Designing a minibinder against bacterial S-adenosylmethionine decarboxylase

The binder covers a patch of bacterial S-adenosylmethionine decarboxylase formed by a helix, a short loop and the strand at the end of the target chain. It is a 92-residue minibinder that meets this surface mainly through its first strand and second helix. All structures and binding effects described here are predicted by computation, and none has been measured in a laboratory.

Target sequence: MKIHDQYIDLAPTIIRKRLVIEGISSETFTKESMNKYMIELSKLMNMTIVSEPSFNFDIKYGLSSYMCWKESGMHIYTWEKNNDRPNFFSIDIYTCKDFDVSNIIKFTSNSFSIEELTWKY

Starting binder sequence: QTMAERLKGRKLRLQSGGQPVVNLLFEDLGDGNLRVTITFKPYDPDEELTDESFDPDAPGREVIVLESPDSEAEALFDEAMDIALDFLESLQ

Predicted structure:
Amino acid sequence: MKIHDQYIDLAPTIIRKRLVIEGISSETFTKESMNKYMIELSKLMNMTIVSEPSFNFDIKYGLSSYMCWKESGMHIYTWEKNNDRPNFFSIDIYTCKDFDVSNIIKFTSNSFSIEELTWKY
Amino acid sequence: QTMAERLKGRKLRLQSGGQPVVNLLFEDLGDGNLRVTITFKPYDPDEELTDESFDPDAPGREVIVLESPDSEAEALFDEAMDIALDFLESLQ
């Protein structure tokens, strides 16, 4: 068994792209607004939808969603505003297909009522 | 609510993983026009960023100003975002 103590690319010929997007919105997220965002993002990224978005609502933690693509998938977690935090979201995208980060960020910035956006890939 | 109404007064802060920050400020000019001010702040890991860090009158800032009629607000937003994202990519 080989265990590495730092990241190395064990399979350089396999495309693995990740994008984390996080932001603050002035509005609470809804199943309808998240579903619309996820479907439209899938089309923008030319992803093949395998299943409709799955949603979970927890009264303490808020609305979350997962969507599967043939090429991988995405998760969205949201936290509703309270005295200690804003309306916050975190989006994870993982896929074996190339994508245009700028187009995704521009689309996301125009979605919801976003006040701050940060991303990492 | 129109795109122009959603934008007027909006501030949007864009950051790519500790990269330089870009601030977009949308303002109502009156008489059916709006402005976006795009302020670029060079990255300094030792500095805490505040809204005052993006004062366009402060030294060392790059500033781009665009104006349009309210009826063209979607195009204005798209152009401002393209400028901001092109800047952030150019620093990588």

In the starting design, binder Arg13 and Gln15 pair with the target strand through backbone hydrogen bonds. Binder Leu14, Leu85 and Leu88 gather around target Trp119, while binder Asp78 and Asp82 form salt bridges with target Lys106. Every target residue discussed is numbered above 100, and all mutations are in the binder.

If you make p.Phe77Tyr in this binder, predicted binding to the target goes up. Phe77, in the second helix, rests against target Ser109 and Asn110. Tyrosine keeps the contact with Asn110 and adds hydrogen bonds to the backbone of Lys106 and Asn110. Its hydroxyl probably helps by anchoring the ring to the target helix. This variant becomes the best design so far.

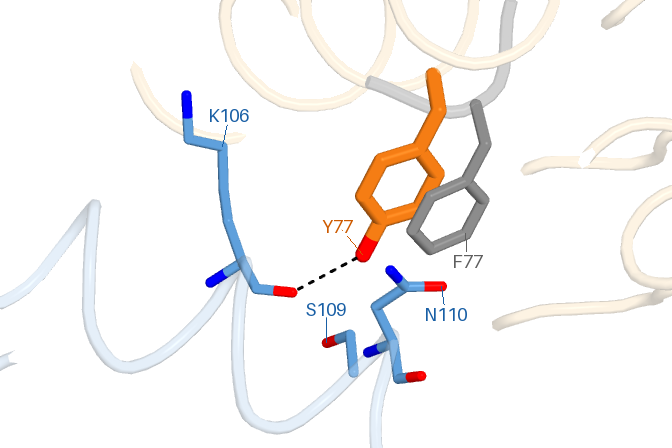
The p.Phe77Tyr site with target Lys106, Ser109 and Asn110; close-ups show the old side chain in gray, the new one in orange and target residues in blue. Dashes in these pictures mark polar contacts in a single prediction; only those that persist from model to model count as bonds in the text.

In this binder, p.Asp70Glu does not alter predicted binding. The mutation lengthens a loop side chain while preserving its negative charge, and neither residue makes a lasting contact with the target. The variant is set aside.

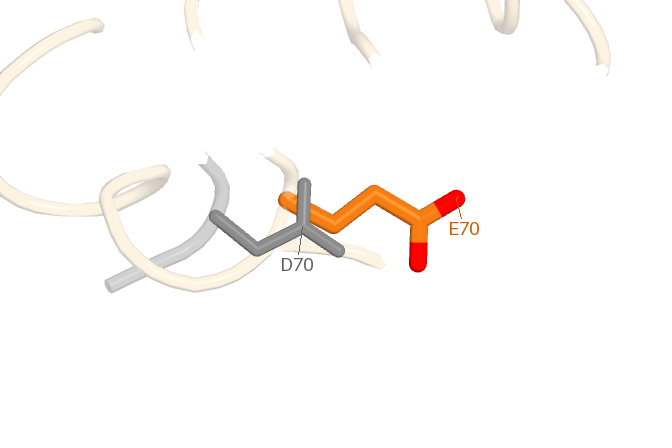
The p.Asp70Glu site, with no target residue near enough to draw.

In the presence of p.Met3Ser and p.Arg10Met, modelled binding appears greatly diminished. Serine in the first helix loses the contact of Met3 with target Asn110. In the first strand, Met10 touches target Ser109 but cannot replace arginine's hydrogen bonds to the backbone of Ser109 and Ile114. The binder shifts, and its Arg13 no longer pairs with target Glu115. Either mutation could be responsible, and neither is kept.

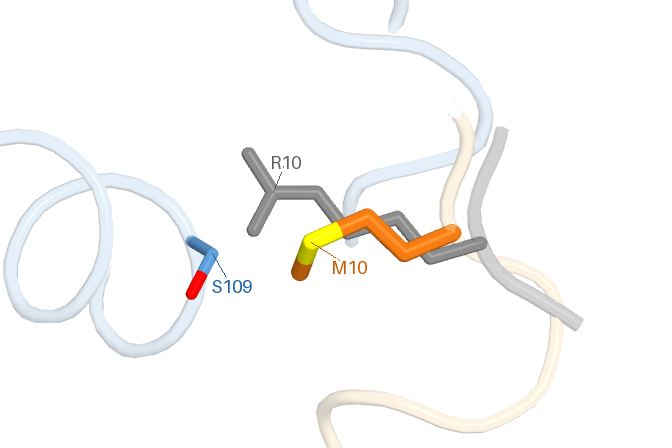
The p.Arg10Met site with target Ser109, the old binder superimposed on the new pose.

If you make p.Arg6Ser and p.Tyr77Leu together, predicted binding drops steeply. Arg6, in the first helix, hydrogen-bonds to target Asn110, and Tyr77 bonds to the backbone of Lys106 and Asn110. The variant has no reliable placement on the target, so its contacts are unknown. Serine is much shorter than arginine and leucine lacks a hydroxyl, which suggests lost polar anchoring. Both mutations are dropped.

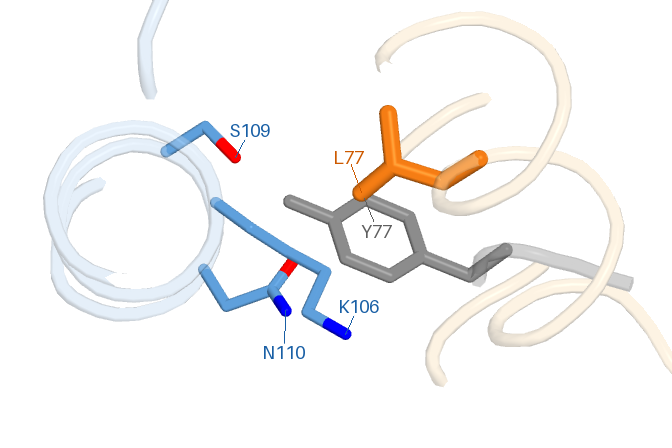
The p.Tyr77Leu site with target Lys106, Ser109 and Asn110.

In this binder, p.Leu85Arg sharply reduces predicted binding. Leu85 extends from the second helix to target Ser102, Lys106 and Trp119. With arginine there, the binding arrangement becomes uncertain. A long, charged side chain is probably hard to accommodate in the largely nonpolar space beside the tryptophan, and Leu85 stays.

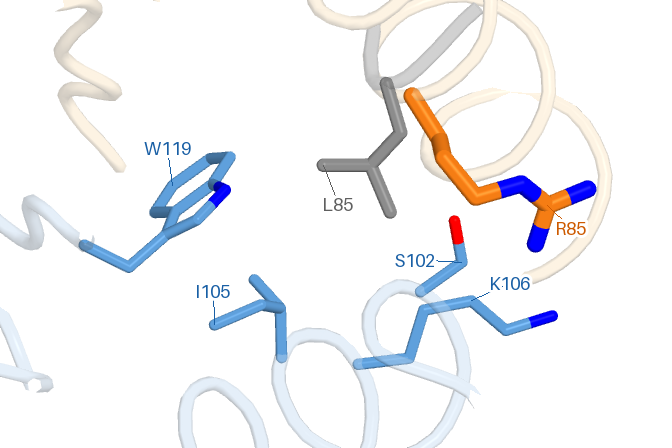
The p.Leu85Arg variant laid onto the earlier pose, with target Ser102, Ile105, Lys106 and Trp119.

In the presence of p.Leu14Met and p.Leu85Phe, computed binding appears much weaker. Both leucines lie against target Trp119, and Leu14 also meets Leu117 from the first strand. The replacements are still hydrophobic, yet no dependable complex emerges. Shape may therefore matter here, although this variant alone cannot show at which position. The pair is discarded.

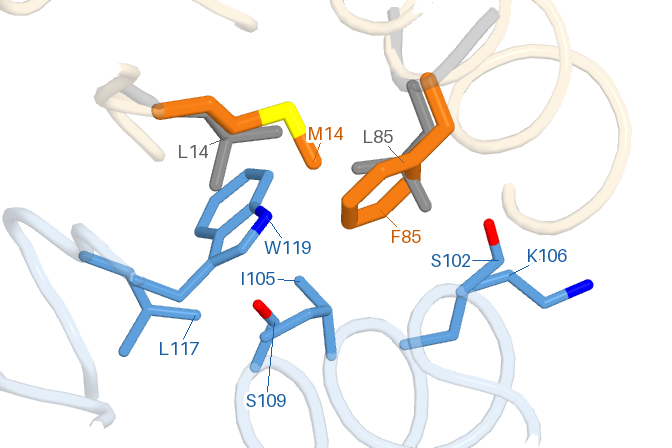
The p.Leu14Met and p.Leu85Phe variant laid onto the earlier pose, with target Ser102, Ile105, Lys106, Ser109, Leu117 and Trp119.

If you make p.Arg13Lys and p.Met81Trp, predicted binding falls a long way. Arg13 pairs with the backbone of target Glu115 and Leu117 and leans on Glu116, while Met81 in the second helix touches Lys106. The variant cannot be positioned with confidence. Lysine retains the charge and backbone groups, so crowding by tryptophan is plausible, but the two effects are not separated. Neither mutation is retained.

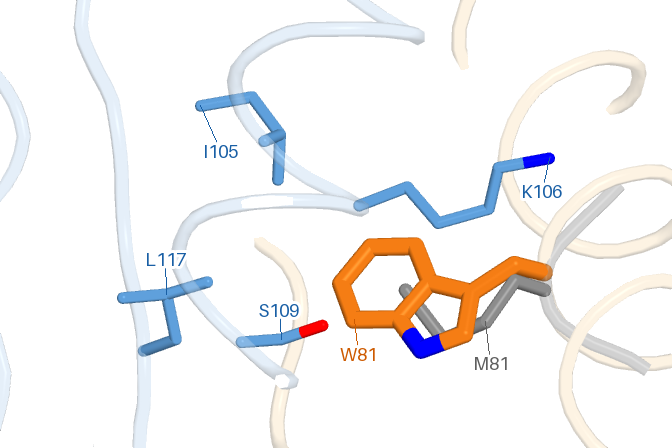
The p.Met81Trp site with target Ile105, Lys106, Ser109 and Leu117.

In this binder, p.Met3Lys with p.Tyr77Gln reduces predicted binding. Lys3 gives up methionine's contact with target Asn110. Gln77 hydrogen-bonds to Asn110 but lacks tyrosine's ring contact and its bonds to the target backbone. Binder Leu85 gains a contact with Ile105, which apparently does not offset the combined losses. The best design so far is unchanged.

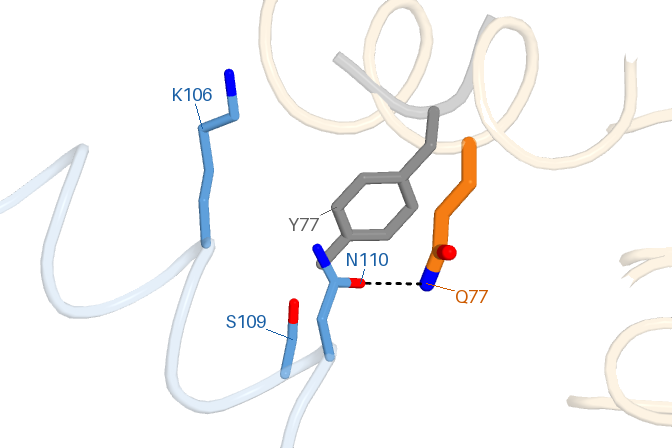
The p.Tyr77Gln site with target Lys106, Ser109 and Asn110.

In the presence of p.Pro20Tyr, modelled binding appears greatly enhanced. Position 20 lies in the binder's second strand, where neither residue steadily touches the target, so direct contact does not explain the gain. Elsewhere, binder Gln15 gains a hydrogen bond to target Thr118, Ser16 bonds to the backbone of Trp119, and Leu49 reaches Glu116. Proline lacks a backbone amide hydrogen and often suits strands poorly, so replacing it may settle the sheet that presents the binding edge. The mutation is carried forward.

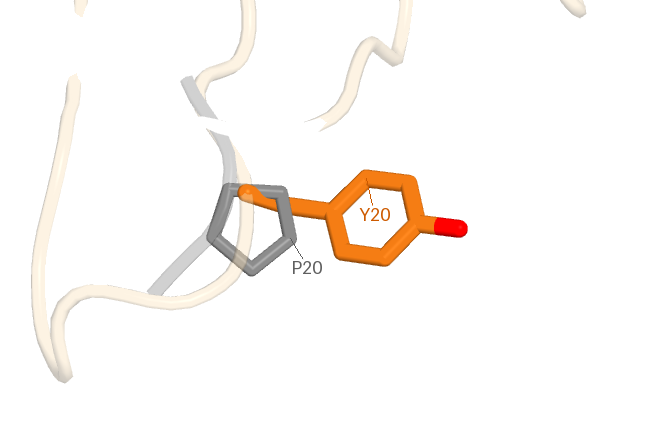
The p.Pro20Tyr site, with no target residue near enough to draw.

If you make p.Asp78Ile, predicted binding stays about the same. Asp78, in the second helix, forms a salt bridge with target Lys106, which isoleucine only grazes. Other contacts rearrange: binder Arg13 gains a salt bridge with Glu116, for example, while Met3 leaves Asn110. The bridge from position 78 seems dispensable, but the mutation offers no advantage and is not kept.

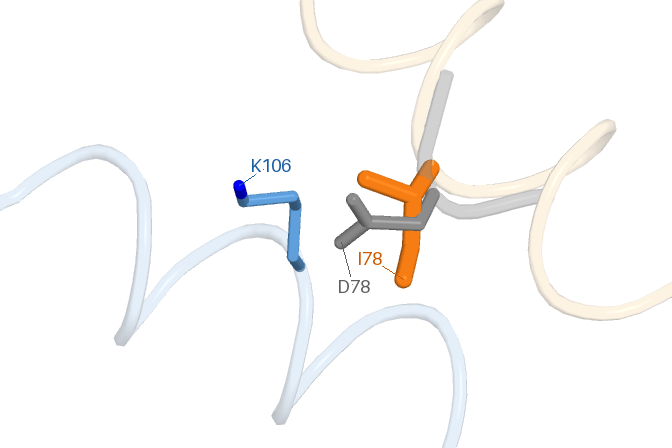
The p.Asp78Ile site with target Lys106.

In this binder, p.Gln15Tyr with p.Tyr77Phe leaves predicted binding essentially unaltered. Tyr15 preserves the strand pairing, lies across target Glu116 and Thr118, and hydrogen-bonds to Glu116 in place of glutamine's side-chain bond to Thr118. Phe77 loses the bonds to the target helix backbone. Since tyrosine is favored at 77 in the first variant, a gain at 15 may be cancelling a loss there. Neither mutation is adopted.

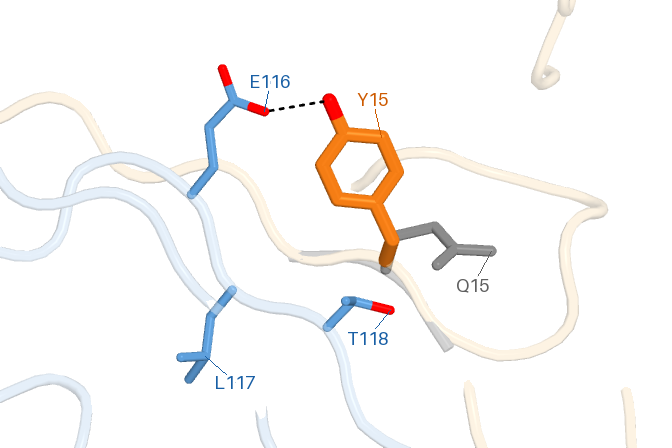
The p.Gln15Tyr site with target Glu116, Leu117 and Thr118.

In the presence of p.Ser16His and p.Asp70Glu, computed binding appears enhanced. In the loop after the first strand, His16 keeps serine's contacts with target Trp119, adds a further hydrogen bond to it, and reaches Tyr121. Binder Glu89 now bonds to Tyr121, and Arg13 forms a salt bridge with Glu116, though Gln15 loses its side-chain bond to Thr118. Glu70 still has no stable target contact and is neutral alone in an earlier design, so the larger, polar ring of histidine is the likely source of the gain. Both mutations enter the best design so far.

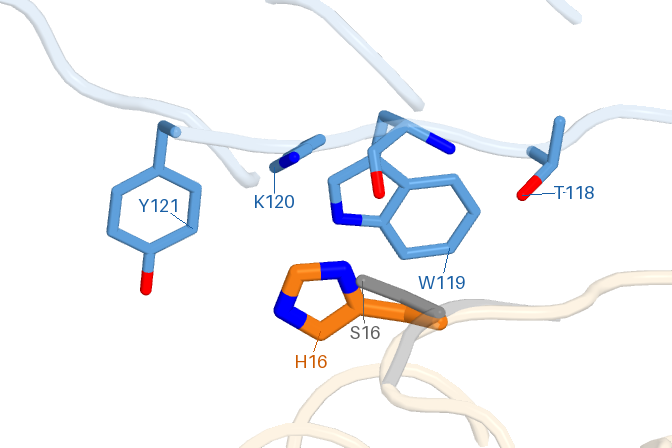
The p.Ser16His site with target Thr118, Trp119, Lys120 and Tyr121.

If you make p.Leu88Phe, predicted binding stays put. Leucine and phenylalanine both sit against target Trp119 from late in the second helix. The position seems to have room for a ring, but the ring finds no additional partner, and Leu88 remains.

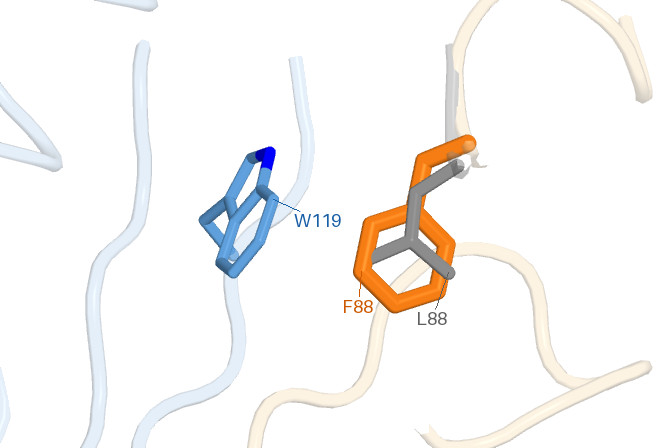
The p.Leu88Phe site with target Trp119.

In this binder, p.Gln15Met makes little difference to predicted binding. Both residues use their backbone to hydrogen-bond with target Leu117 and Thr118. Such bonds do not require a particular side chain, which probably explains the tolerance. Gln15 is retained.

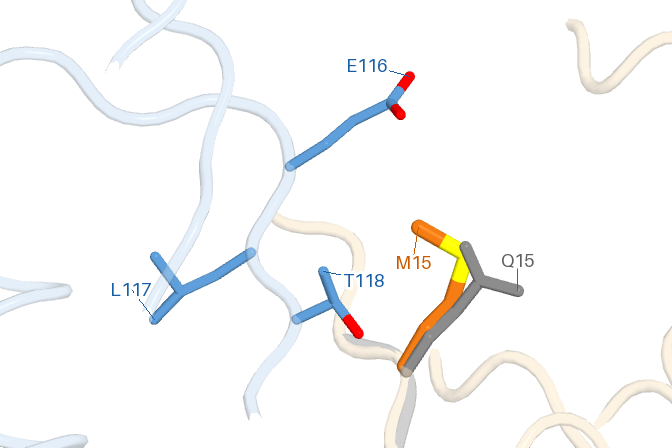
The p.Gln15Met site with target Glu116, Leu117 and Thr118.

In the presence of p.Leu85Ala, modelled binding appears unaffected. Alanine still touches target Trp119 but no longer reaches Ser102 or Ile105. Among other adjustments, binder Met81 meets Ile105 and Asp82 settles against Lys106, perhaps compensating. Position 85 thus seems to accept a smaller side chain much more readily than a long, charged one. The mutation is not carried forward.

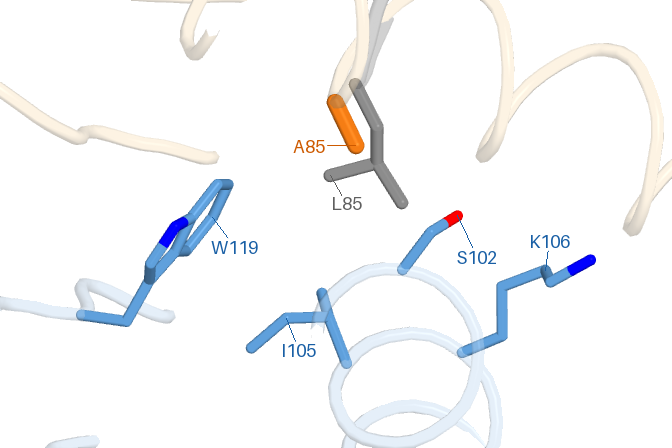
The p.Leu85Ala site with target Ser102, Ile105, Lys106 and Trp119.

If you make p.Leu14Met alone, predicted binding holds roughly steady. Methionine stays against target Trp119 but loses Leu117, while binder Tyr77 and Glu89 gain hydrogen bonds to Ser109 and Trp119, respectively. This tolerance points to bulky Phe85 as the likelier problem in the earlier double variant, although the surrounding design has since changed. Leu14 stays.

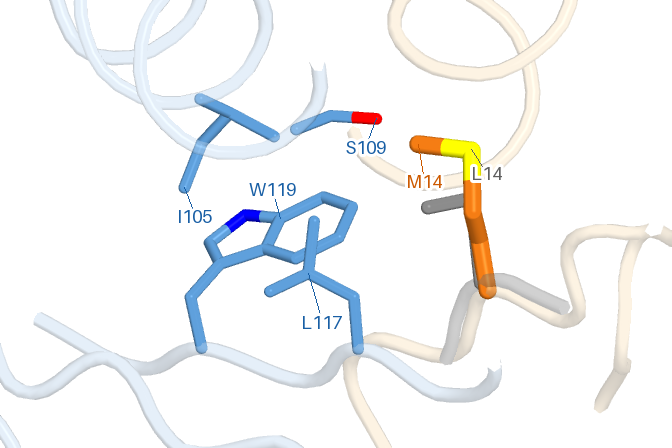
The p.Leu14Met site with target Ile105, Ser109, Leu117 and Trp119.

In this binder, p.Leu14Arg greatly reduces predicted binding. Leucine nestles against target Leu117 and Trp119, whereas arginine makes only glancing contact with them. Along the same binder strand, Arg10 and Leu12 lose their hold on target Ile114, and Met3 also leaves Asn110. Because methionine is tolerated, the likely cause is a charge placed in a hydrophobic site. The mutation is rejected.

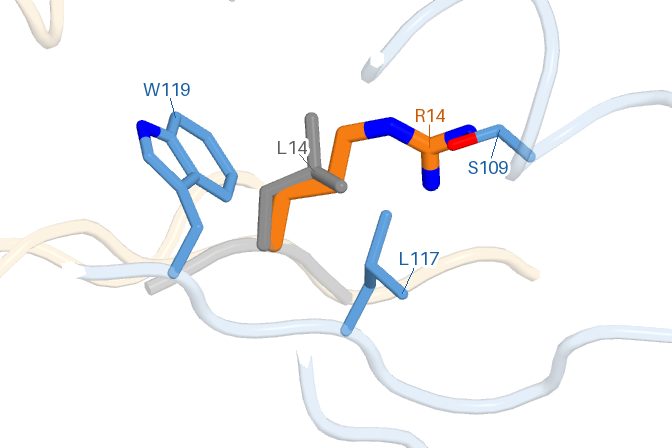
The p.Leu14Arg site with target Ser109, Leu117 and Trp119.

The best design overall carries p.Ser16His, p.Pro20Tyr, p.Asp70Glu and p.Phe77Tyr. It is predicted to bind far better than the starting design, and its interface is modelled with confidence.

Final binder sequence: QTMAERLKGRKLRLQHGGQYVVNLLFEDLGDGNLRVTITFKPYDPDEELTDESFDPDAPGREVIVLESPESEAEALYDEAMDIALDFLESLQ

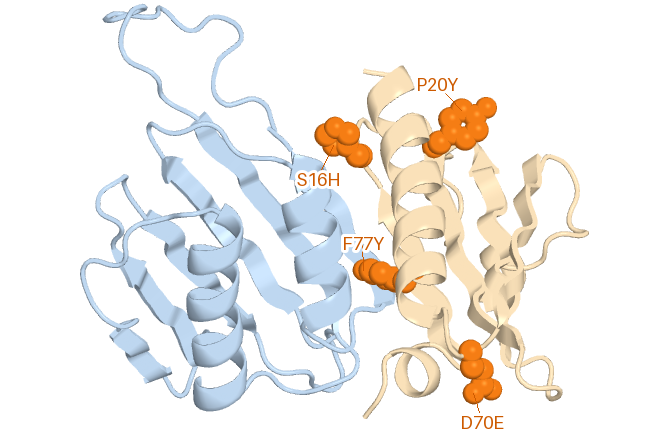
The final complex, with the target in pale blue, the binder in pale orange and side chains that differ from the start as orange spheres.

Against this target, the predictions favor a binder strand whose backbone, at positions 13 and 15, pairs with target Glu115 to Thr118. The side chain at 15 can vary, while tyrosine in place of proline at 20 appears to support the interface indirectly. Around target Trp119 they favor nonpolar side chains: leucine or methionine at 14, leucine or alanine at 85, and leucine or phenylalanine at 88. Histidine at 16 extends this patch to target Tyr121.

Along the target helix, the predictions favor tyrosine at 77, which offers both a ring and a hydroxyl. Binder Asp82 pairs with target Lys106, whereas the acid at 78 is optional. Met3, Arg6, Arg10, Arg13 and Met81 are prudent to keep, though the evidence against replacing them comes only from paired mutations. The changes to avoid are arginine at 14 or 85 and, less certainly, large aromatic side chains at 81 or 85.